# Design review: an antibody Fv against a Geomicrobium acetyltransferase

A glutamine on one of the target's helices sat among the antibody's heavy-chain loops, offering an amide for hydrogen bonds and a short carbon stem to lean on. The target was a GNAT-family acetyltransferase from an unclassified Geomicrobium, possibly just one domain of it. All structures and binding outcomes here were computed, and none was measured in an assay.

Target sequence: MKMTPIHNEDENEVITFLLASTWPFHRSVSSSDEEYRKVFQSFYMNRNNQAFWIENDAEKVGLLVIEDINDDIPFIDMRLAERFRGQGLGKQCLHWATDYIFQLPQKKYRIEGHTKVANIAMRKTFHACGYVKEGYFRDAWENSDGSLEDCLCYAFIRRDWGKDTPTPLPVDELPF

Starting Fv: VH: EVQLQQSGPELVQPGASVKISCKTSGYTFTNPSMHWVKQSHGKSLEWIGGIFLLINFISYKQSFKDKATLTVDKSSSTAYMELNSLTSEDSAVYYCATTELYYWGQGTLVTVSA VL: DILLTQSPAILSVSPGERVSFSCRASQSVRTDLHWFQQRINGSPRLLIEYASYLASGIPSRFSGSGSGTDFTLTINSVESEDIADYYCQQDYTFPWTFGSGTKLEIK

Predicted starting complex, target first:
Amino acid sequence: MKMTPIHNEDENEVITFLLASTWPFHRSVSSSDEEYRKVFQSFYMNRNNQAFWIENDAEKVGLLVIEDINDDIPFIDMRLAERFRGQGLGKQCLHWATDYIFQLPQKKYRIEGHTKVANIAMRKTFHACGYVKEGYFRDAWENSDGSLEDCLCYAFIRRDWGKDTPTPLPVDELPF
Amino acid sequence: EVQLQQSGPELVQPGASVKISCKTSGYTFTNPSMHWVKQSHGKSLEWIGGIFLLINFISYKQSFKDKATLTVDKSSSTAYMELNSLTSEDSAVYYCATTELYYWGQGTLVTVSA
Amino acid sequence: DILLTQSPAILSVSPGERVSFSCRASQSVRTDLHWFQQRINGSPRLLIEYASYLASGIPSRFSGSGSGTDFTLTINSVESEDIADYYCQQDYTFPWTFGSGTKLEIK
């Protein structure tokens, strides 16, 4: 598995990739070429983000975006084309992204990822990679039709990097 | 369990080169950073450098920049350090360590005979 | 380069005593200061990471404190197995550096 940076000249290829699958658990989903061109500039080419092709066996299988890469706490957004889902590629990508972020010259101490409660596959991927479920957010995800869904926050702290067991959450030790 | 196994002791002549290996096993991440540390007899620990493969970056302490060369063979999960132009001051135990020095090898004794 | 100054160079104690090790950085390393133990003929072993967090498998008699430039490692009640050299190390900025070490001895 290899991650290849996305540049401005990749715009048409990225839009074709996005139009070729359905994305039930991601924001900014569209069937419109014009809408995806706006997303490409505002999200994939955003100066505060770093975007990559996810490649497996020389094939482009997904997209990885590290959001807020210049800030203290980056976020991970990842998606796989439908035919590549359920094959363990998400776990490999998340491991790679975690190692990449913690090797950056500007030292990071925490990584976050948010997902819908209904996104069982992504929840399993976070868990398998040692990410800790730190938050349950009621009505935190607004769909394009205006409906609201619950969201989860998973996080990985630098103290856990390269270790077998995550640092426990002390929530039960707090009075409120 | 993460384990780092280093190559055995080296007895070499002044002016020669030596290449020390460090094989990793049991690691849960695919691309760790790898570091090397020198310890001369009766002296403190000295960081030589580290290789950060995912960002294509190698950092050396300035005093080792022309002395040491760090490489990694991903296919064998083995890190290497080559020391060139050896002198008696290079006689030391050399350690490899991974992931910000969490796990250490057993050390490799290098002796440069007069 | 960030210079880490450890004091004293040698601590001589009796079993059961409380001891403290000092590490001073020439400039702030925030909390990116770690403590290692090295027994005779052994590799360094991580004791305390990020100034105050006990590494896995390390006895609770060890503790660490400090931030910025002044850091302390404490052994609440020294045991014979604690006889070793102790090093502080910073990884806040390159090059990474170690202190000169403090040797713990039995009287």

Binder residues are marked HC (heavy chain) or LC (light chain), numbered sequentially along each chain; unmarked residues are the target's. The glutamine was Q103. HC F52, L54 and I55 covered it and its neighbours, HC CDR3 met R158, W161 and K163, and the LC faced K107, Y109, R159 and K163. Each round changed the template, meaning the best design so far, and was judged against it.

## Round 1: HC 27

When it came to Y to G at HC position 27, predicted binding stayed about where it was. The tyrosine, in CDR1, had only grazed G162, and the glycine only grazed D164, so the ring apparently had little to give up in this pose. The backbone of HC L53 gained a hydrogen bond to Q103, but the template stood.

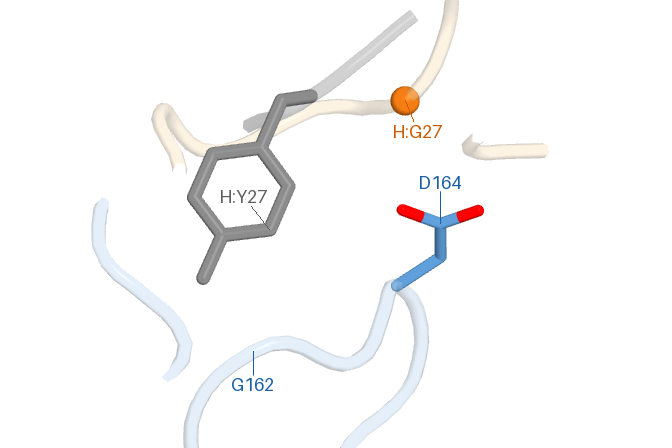
Y to G at HC position 27 near G162 and D164, with the old side chain gray, the new one orange and target residues blue. Only one of the repeated predictions is pictured each time, with dashes for its possible hydrogen bonds; the discussion ignores those that don't recur across predictions.

## Round 2: HC 31

The effect of N to S at HC position 31 was favorable for predicted binding. The asparagine had hydrogen-bonded to Q103 through its backbone; the serine kept that link and added one to D99. Nearby, HC Y27 gained a hydrogen bond and packing with D99, and the HC T28 backbone bonded to H95. The smaller side chain probably let CDR1 settle against the helix. This design became the template.

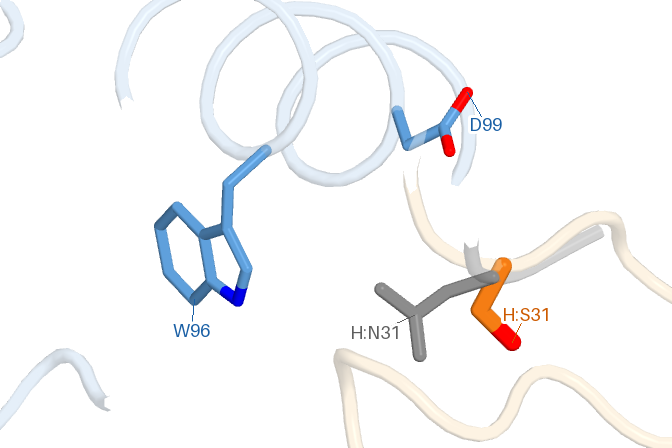
N to S at HC position 31, shown with W96 and D99.

## Round 3: HC 28, 29 and 33

With T to F at HC position 28, F to W at 29 and S to E at 33, the complex was predicted to form far less readily. HC F28 rested against H95 in place of the threonine's backbone bond. HC F29 had nestled among H95, T98, D99 and F156, whereas the tryptophan found no lasting contact. HC E33 only skimmed Q103, which the serine had pressed against. HC Y27 and T30 also lost their bonds to the helix. Added bulk may have displaced the loop, though no single change could be blamed. All were dropped.

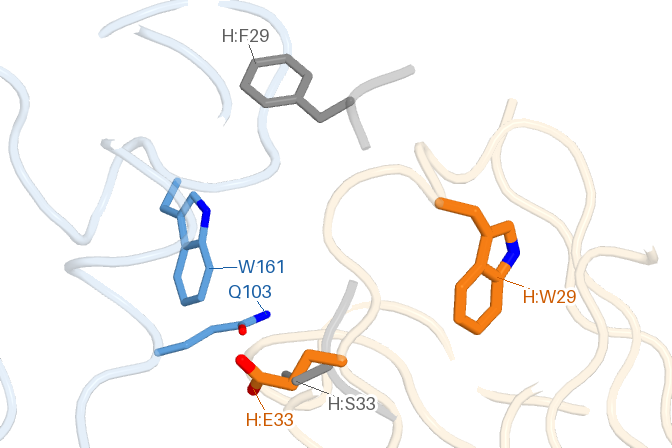
F to W at HC position 29 and S to E at 33 near Q103 and W161, with the old binder laid onto the new pose.

## Round 4: HC 29, 31 and 54

Given F to W at HC position 29, S to G at 31 and L to M at 54, the modelled binder held the target less firmly. The tryptophan retained H95, T98 and F156 but lost D99. The glycine gave up the serine's backbone bonds to D99 and Q103, and the methionine, in CDR2, lost the leucine's contact with Y100 and backbone bond to Q103. Each loosened contact with the same helix, so their shares could not be separated. The template was retained.

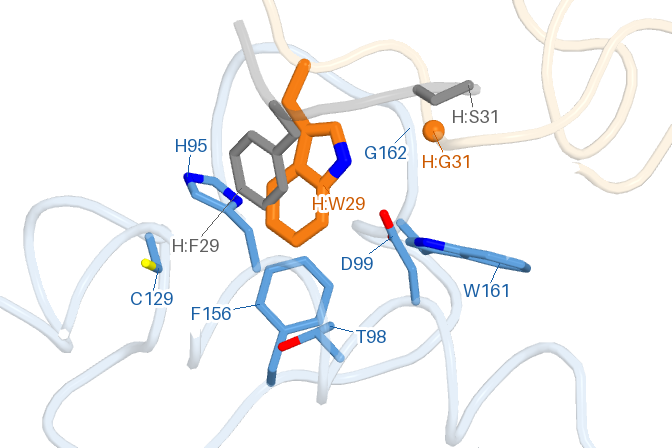
F to W at HC position 29 and S to G at 31 among H95, T98, D99, C129, F156, W161 and G162, with the old binder laid onto the new pose.

## Round 5: HC 102

Set against the template, the variant with Y to R at HC position 102 was inferior in predicted binding. Both CDR3 side chains lay against K163, and the arginine added a hydrogen bond to the W161 backbone. However, HC Y27 lost its hold on D99 and HC T28 its bond to H95. Those losses, or a positive charge beside a lysine, may have outweighed the new bond. The change was set aside.

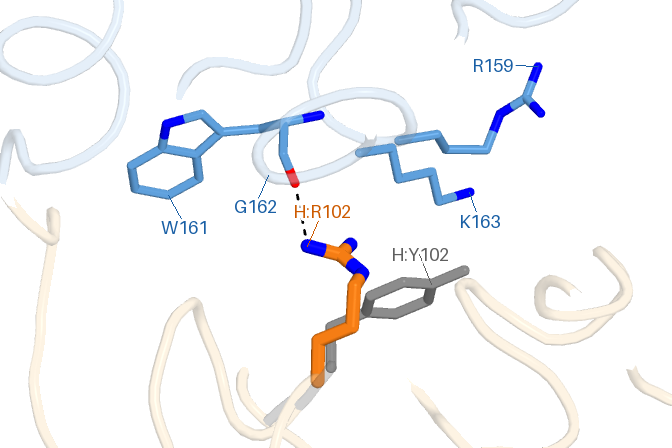
Y to R at HC position 102, shown with R159, W161, G162 and K163.

## Round 6: HC 32, 53 and 102

Together, P to H at HC position 32, L to I at 53 and Y to R at 102 seemed to help predicted binding. The proline had only brushed the helix, while the histidine lay against W161, a natural partner for a ring. HC I53 made a backbone bond to Q103, which the leucine had scarcely reached. HC R102 again bonded to the W161 backbone, close to the like charge of K163.

The HC Y27 and T28 contacts disappeared again, but the HC T30 backbone bonded to Q103, the HC S31 side chain bonded to D99, and HC F57 reached P105. Since the arginine alone had hurt, the gain probably came from the other changes or from the combination. All three entered the template.

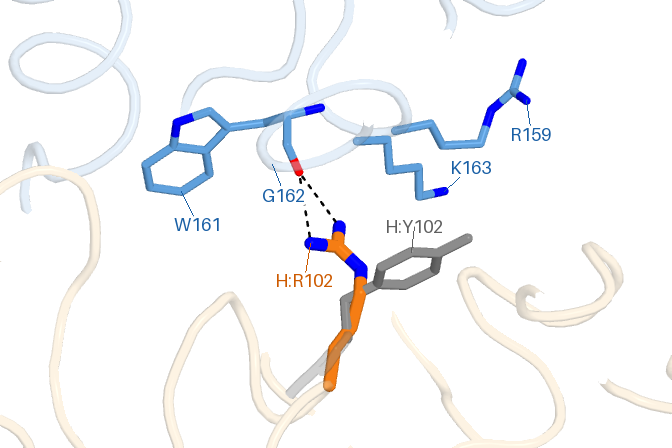
Y to R at HC position 102 in the round 6 design, shown with R159, W161, G162 and K163.

## Round 7: HC 33, LC 32 and LC 53

For S to F at HC position 33, D to N at LC position 32 and Y to Q at LC position 53, predicted binding got far worse. Previously, HC S33 had grazed Q103, LC D32 had paired with K107 and hydrogen-bonded to Y109, and LC Y53 had lain against R159. The variant could not be placed on the target with confidence, so its contacts offered no explanation. Crowding, a lost charge and a lost ring were all plausible causes. The template stood.

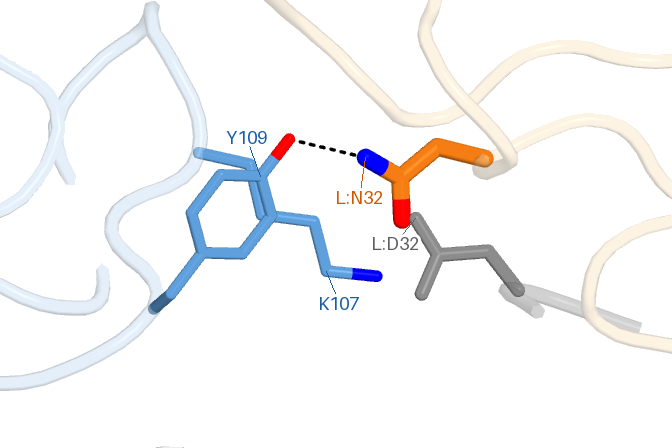
D to N at LC position 32, shown with K107 and Y109.

## Round 8: LC 49

The effect of E to D at LC position 49 was roughly neutral for predicted binding. The shorter acid kept this framework position's salt bridge to K163, presumably because the flexible lysine could reach either. HC R102 shifted its hydrogen bond from the backbone of W161 to that of G162. The template kept its glutamate.

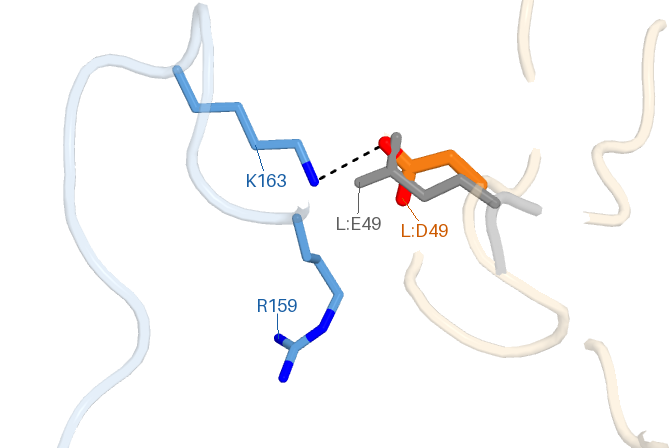
E to D at LC position 49, shown with R159 and K163.

## Round 9: LC 32

With D to Y at LC position 32, the complex was expected to form about as readily. The aspartate's salt bridge to K107 and its contacts with Y109 gave way to a ring lying against K107. LC R30 gained a salt bridge to D72, and LC D91 packed against K107, which may have compensated. The change was not carried forward.

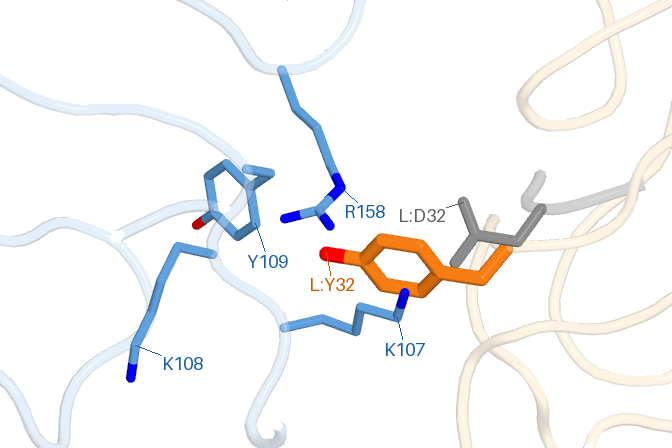
D to Y at LC position 32, shown with K107, K108, Y109 and R158.

## Round 10: HC 31

After S to N at HC position 31, the modelled binder held the target less firmly. The asparagine preserved the hydrogen bond to D99 and the backbone bond to Q103, and even added packing on D99, so the contacts did not explain the decline. The result agreed with round 2, suggesting that serine's size suited this spot better. Serine stayed.

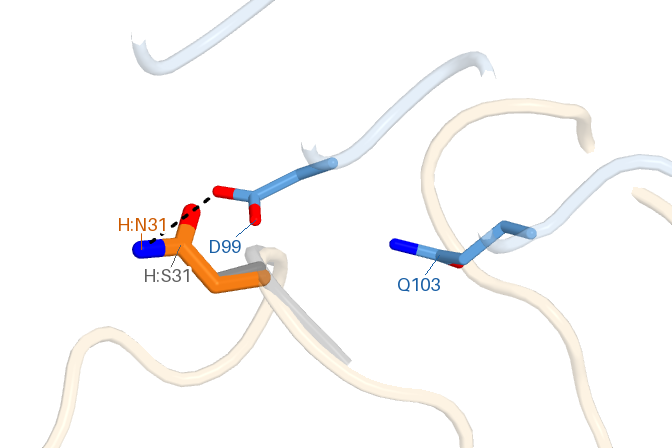
S to N at HC position 31, shown with D99 and Q103.

## Round 11: HC 33

The variant with S to P at HC position 33 proved superior to the template in predicted binding. The serine had by then only a glancing contact with Q103, whereas the proline sat against it. A compact ring may have filled the gap and stiffened CDR1 without the bulk of the glutamate or phenylalanine tried earlier. This design became the template.

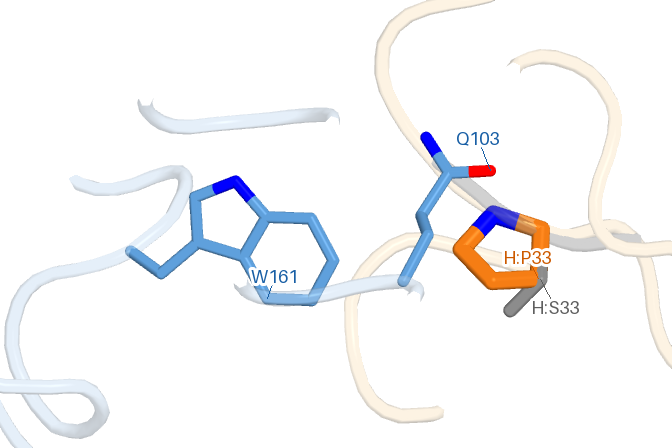
S to P at HC position 33, shown with Q103 and W161.

## Round 12: HC 52

Changing F to H at HC position 52 seemed to matter little for predicted binding. Both rings covered Q103, and the histidine added a hydrogen bond to its backbone. That bond may only have repaid the cost of burying a more polar ring. Phenylalanine was retained.

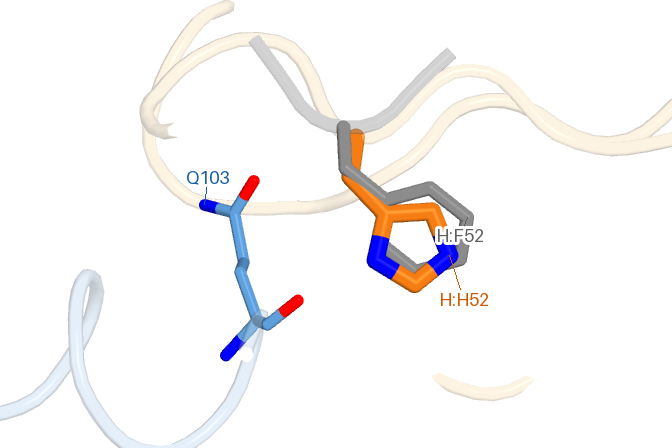
F to H at HC position 52, shown with Q103.

## Round 13: LC 30

As for R to F at LC position 30, predicted binding remained about level. The arginine, in CDR1, had hardly reached Y109, and the phenylalanine made no persistent contact. The position appeared peripheral in this template, which was left unchanged.

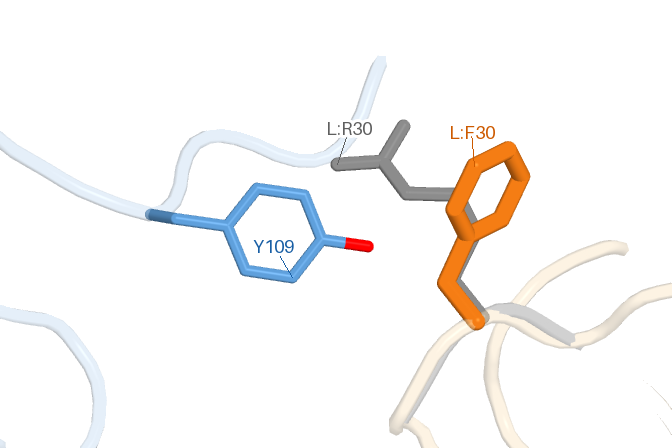
R to F at LC position 30, shown with Y109.

## Round 14: LC 32

The effect of D to M at LC position 32 was strongly unfavorable for predicted binding. Methionine lay against K107 and Y109 but lacked the aspartate's salt bridge and hydrogen bond, and a new bond from LC R30 to Y109 did not rescue it. Lost charge alone was an incomplete explanation, since tyrosine had been tolerated on the earlier template. Perhaps an aromatic ring, helped by the accompanying bridge to D72, compensated where a flexible nonpolar chain could not. Aspartate stayed.

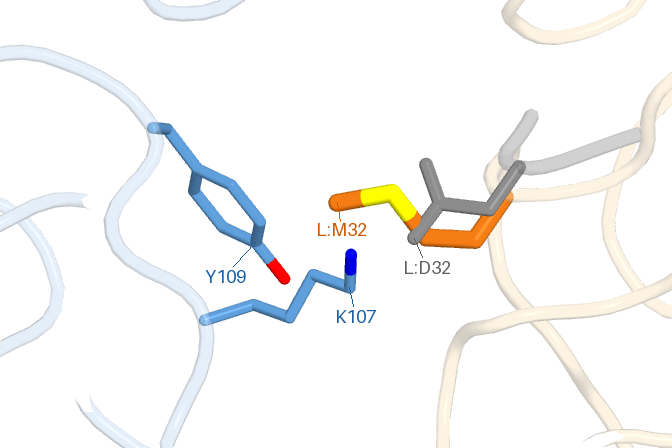
D to M at LC position 32, shown with K107 and Y109.

## Round 15: LC 91

With D to N at LC position 91, the complex was predicted to form about as readily. The CDR3 backbone bond to K107 survived, and a side-chain hydrogen bond replaced the salt bridge. A neutral partner apparently sufficed, perhaps because LC D32 still supplied a nearby charge. The template stood.

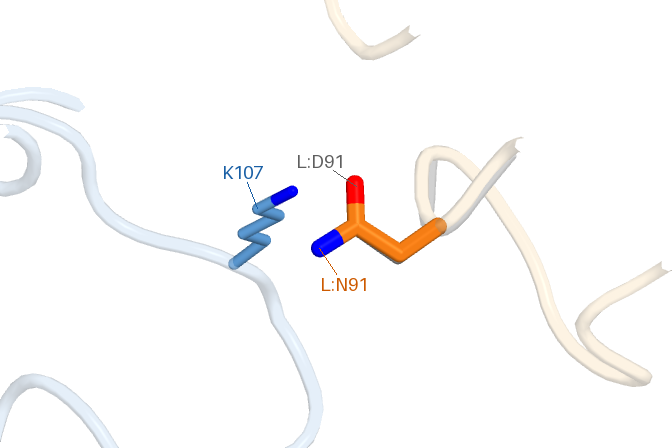
D to N at LC position 91, shown with K107.

## The resulting design and what the target wanted

The best design came from round 11. It carried HC S31, H32, P33, I53 and R102 with an unchanged LC, had a confidently modelled interface, and was predicted to bind far better than the start.

Final Fv: VH: EVQLQQSGPELVQPGASVKISCKTSGYTFTSHPMHWVKQSHGKSLEWIGGIFILINFISYKQSFKDKATLTVDKSSSTAYMELNSLTSEDSAVYYCATTELRYWGQGTLVTVSA VL: DILLTQSPAILSVSPGERVSFSCRASQSVRTDLHWFQQRINGSPRLLIEYASYLASGIPSRFSGSGSGTDFTLTINSVESEDIADYYCQQDYTFPWTFGSGTKLEIK

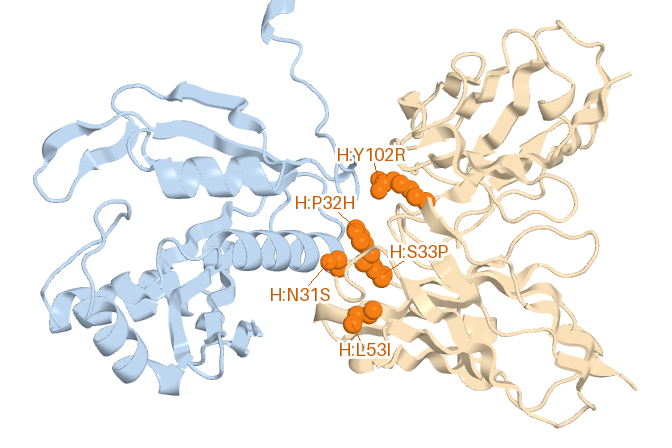
The whole final complex, with the target pale blue, the binder pale orange and side chains that differ from the start as orange spheres.

The predictions favored enclosing Q103 with backbone hydrogen bonds from HC 30, 31, 53 and 54, a compact proline at HC 33, and a ring at HC 52. They preferred serine to asparagine at HC 31, facing D99. Hydrophobic HC L54, I55 and F57 covered the stretch from W96 to P105, and HC H32 met W161, although none was tested alone.

Along the basic edge, the favored design placed HC E100 at R158, an acid of either length at LC 49 for K163, and LC Y50 and Y53 against R159. K107 was served by aspartate or tyrosine at LC 32, and by aspartate or asparagine at LC 91. The predictions argued against methionine at LC 32, arginine at HC 102 without its companion changes, and, less certainly, extra bulk at HC 28, 29 and 33.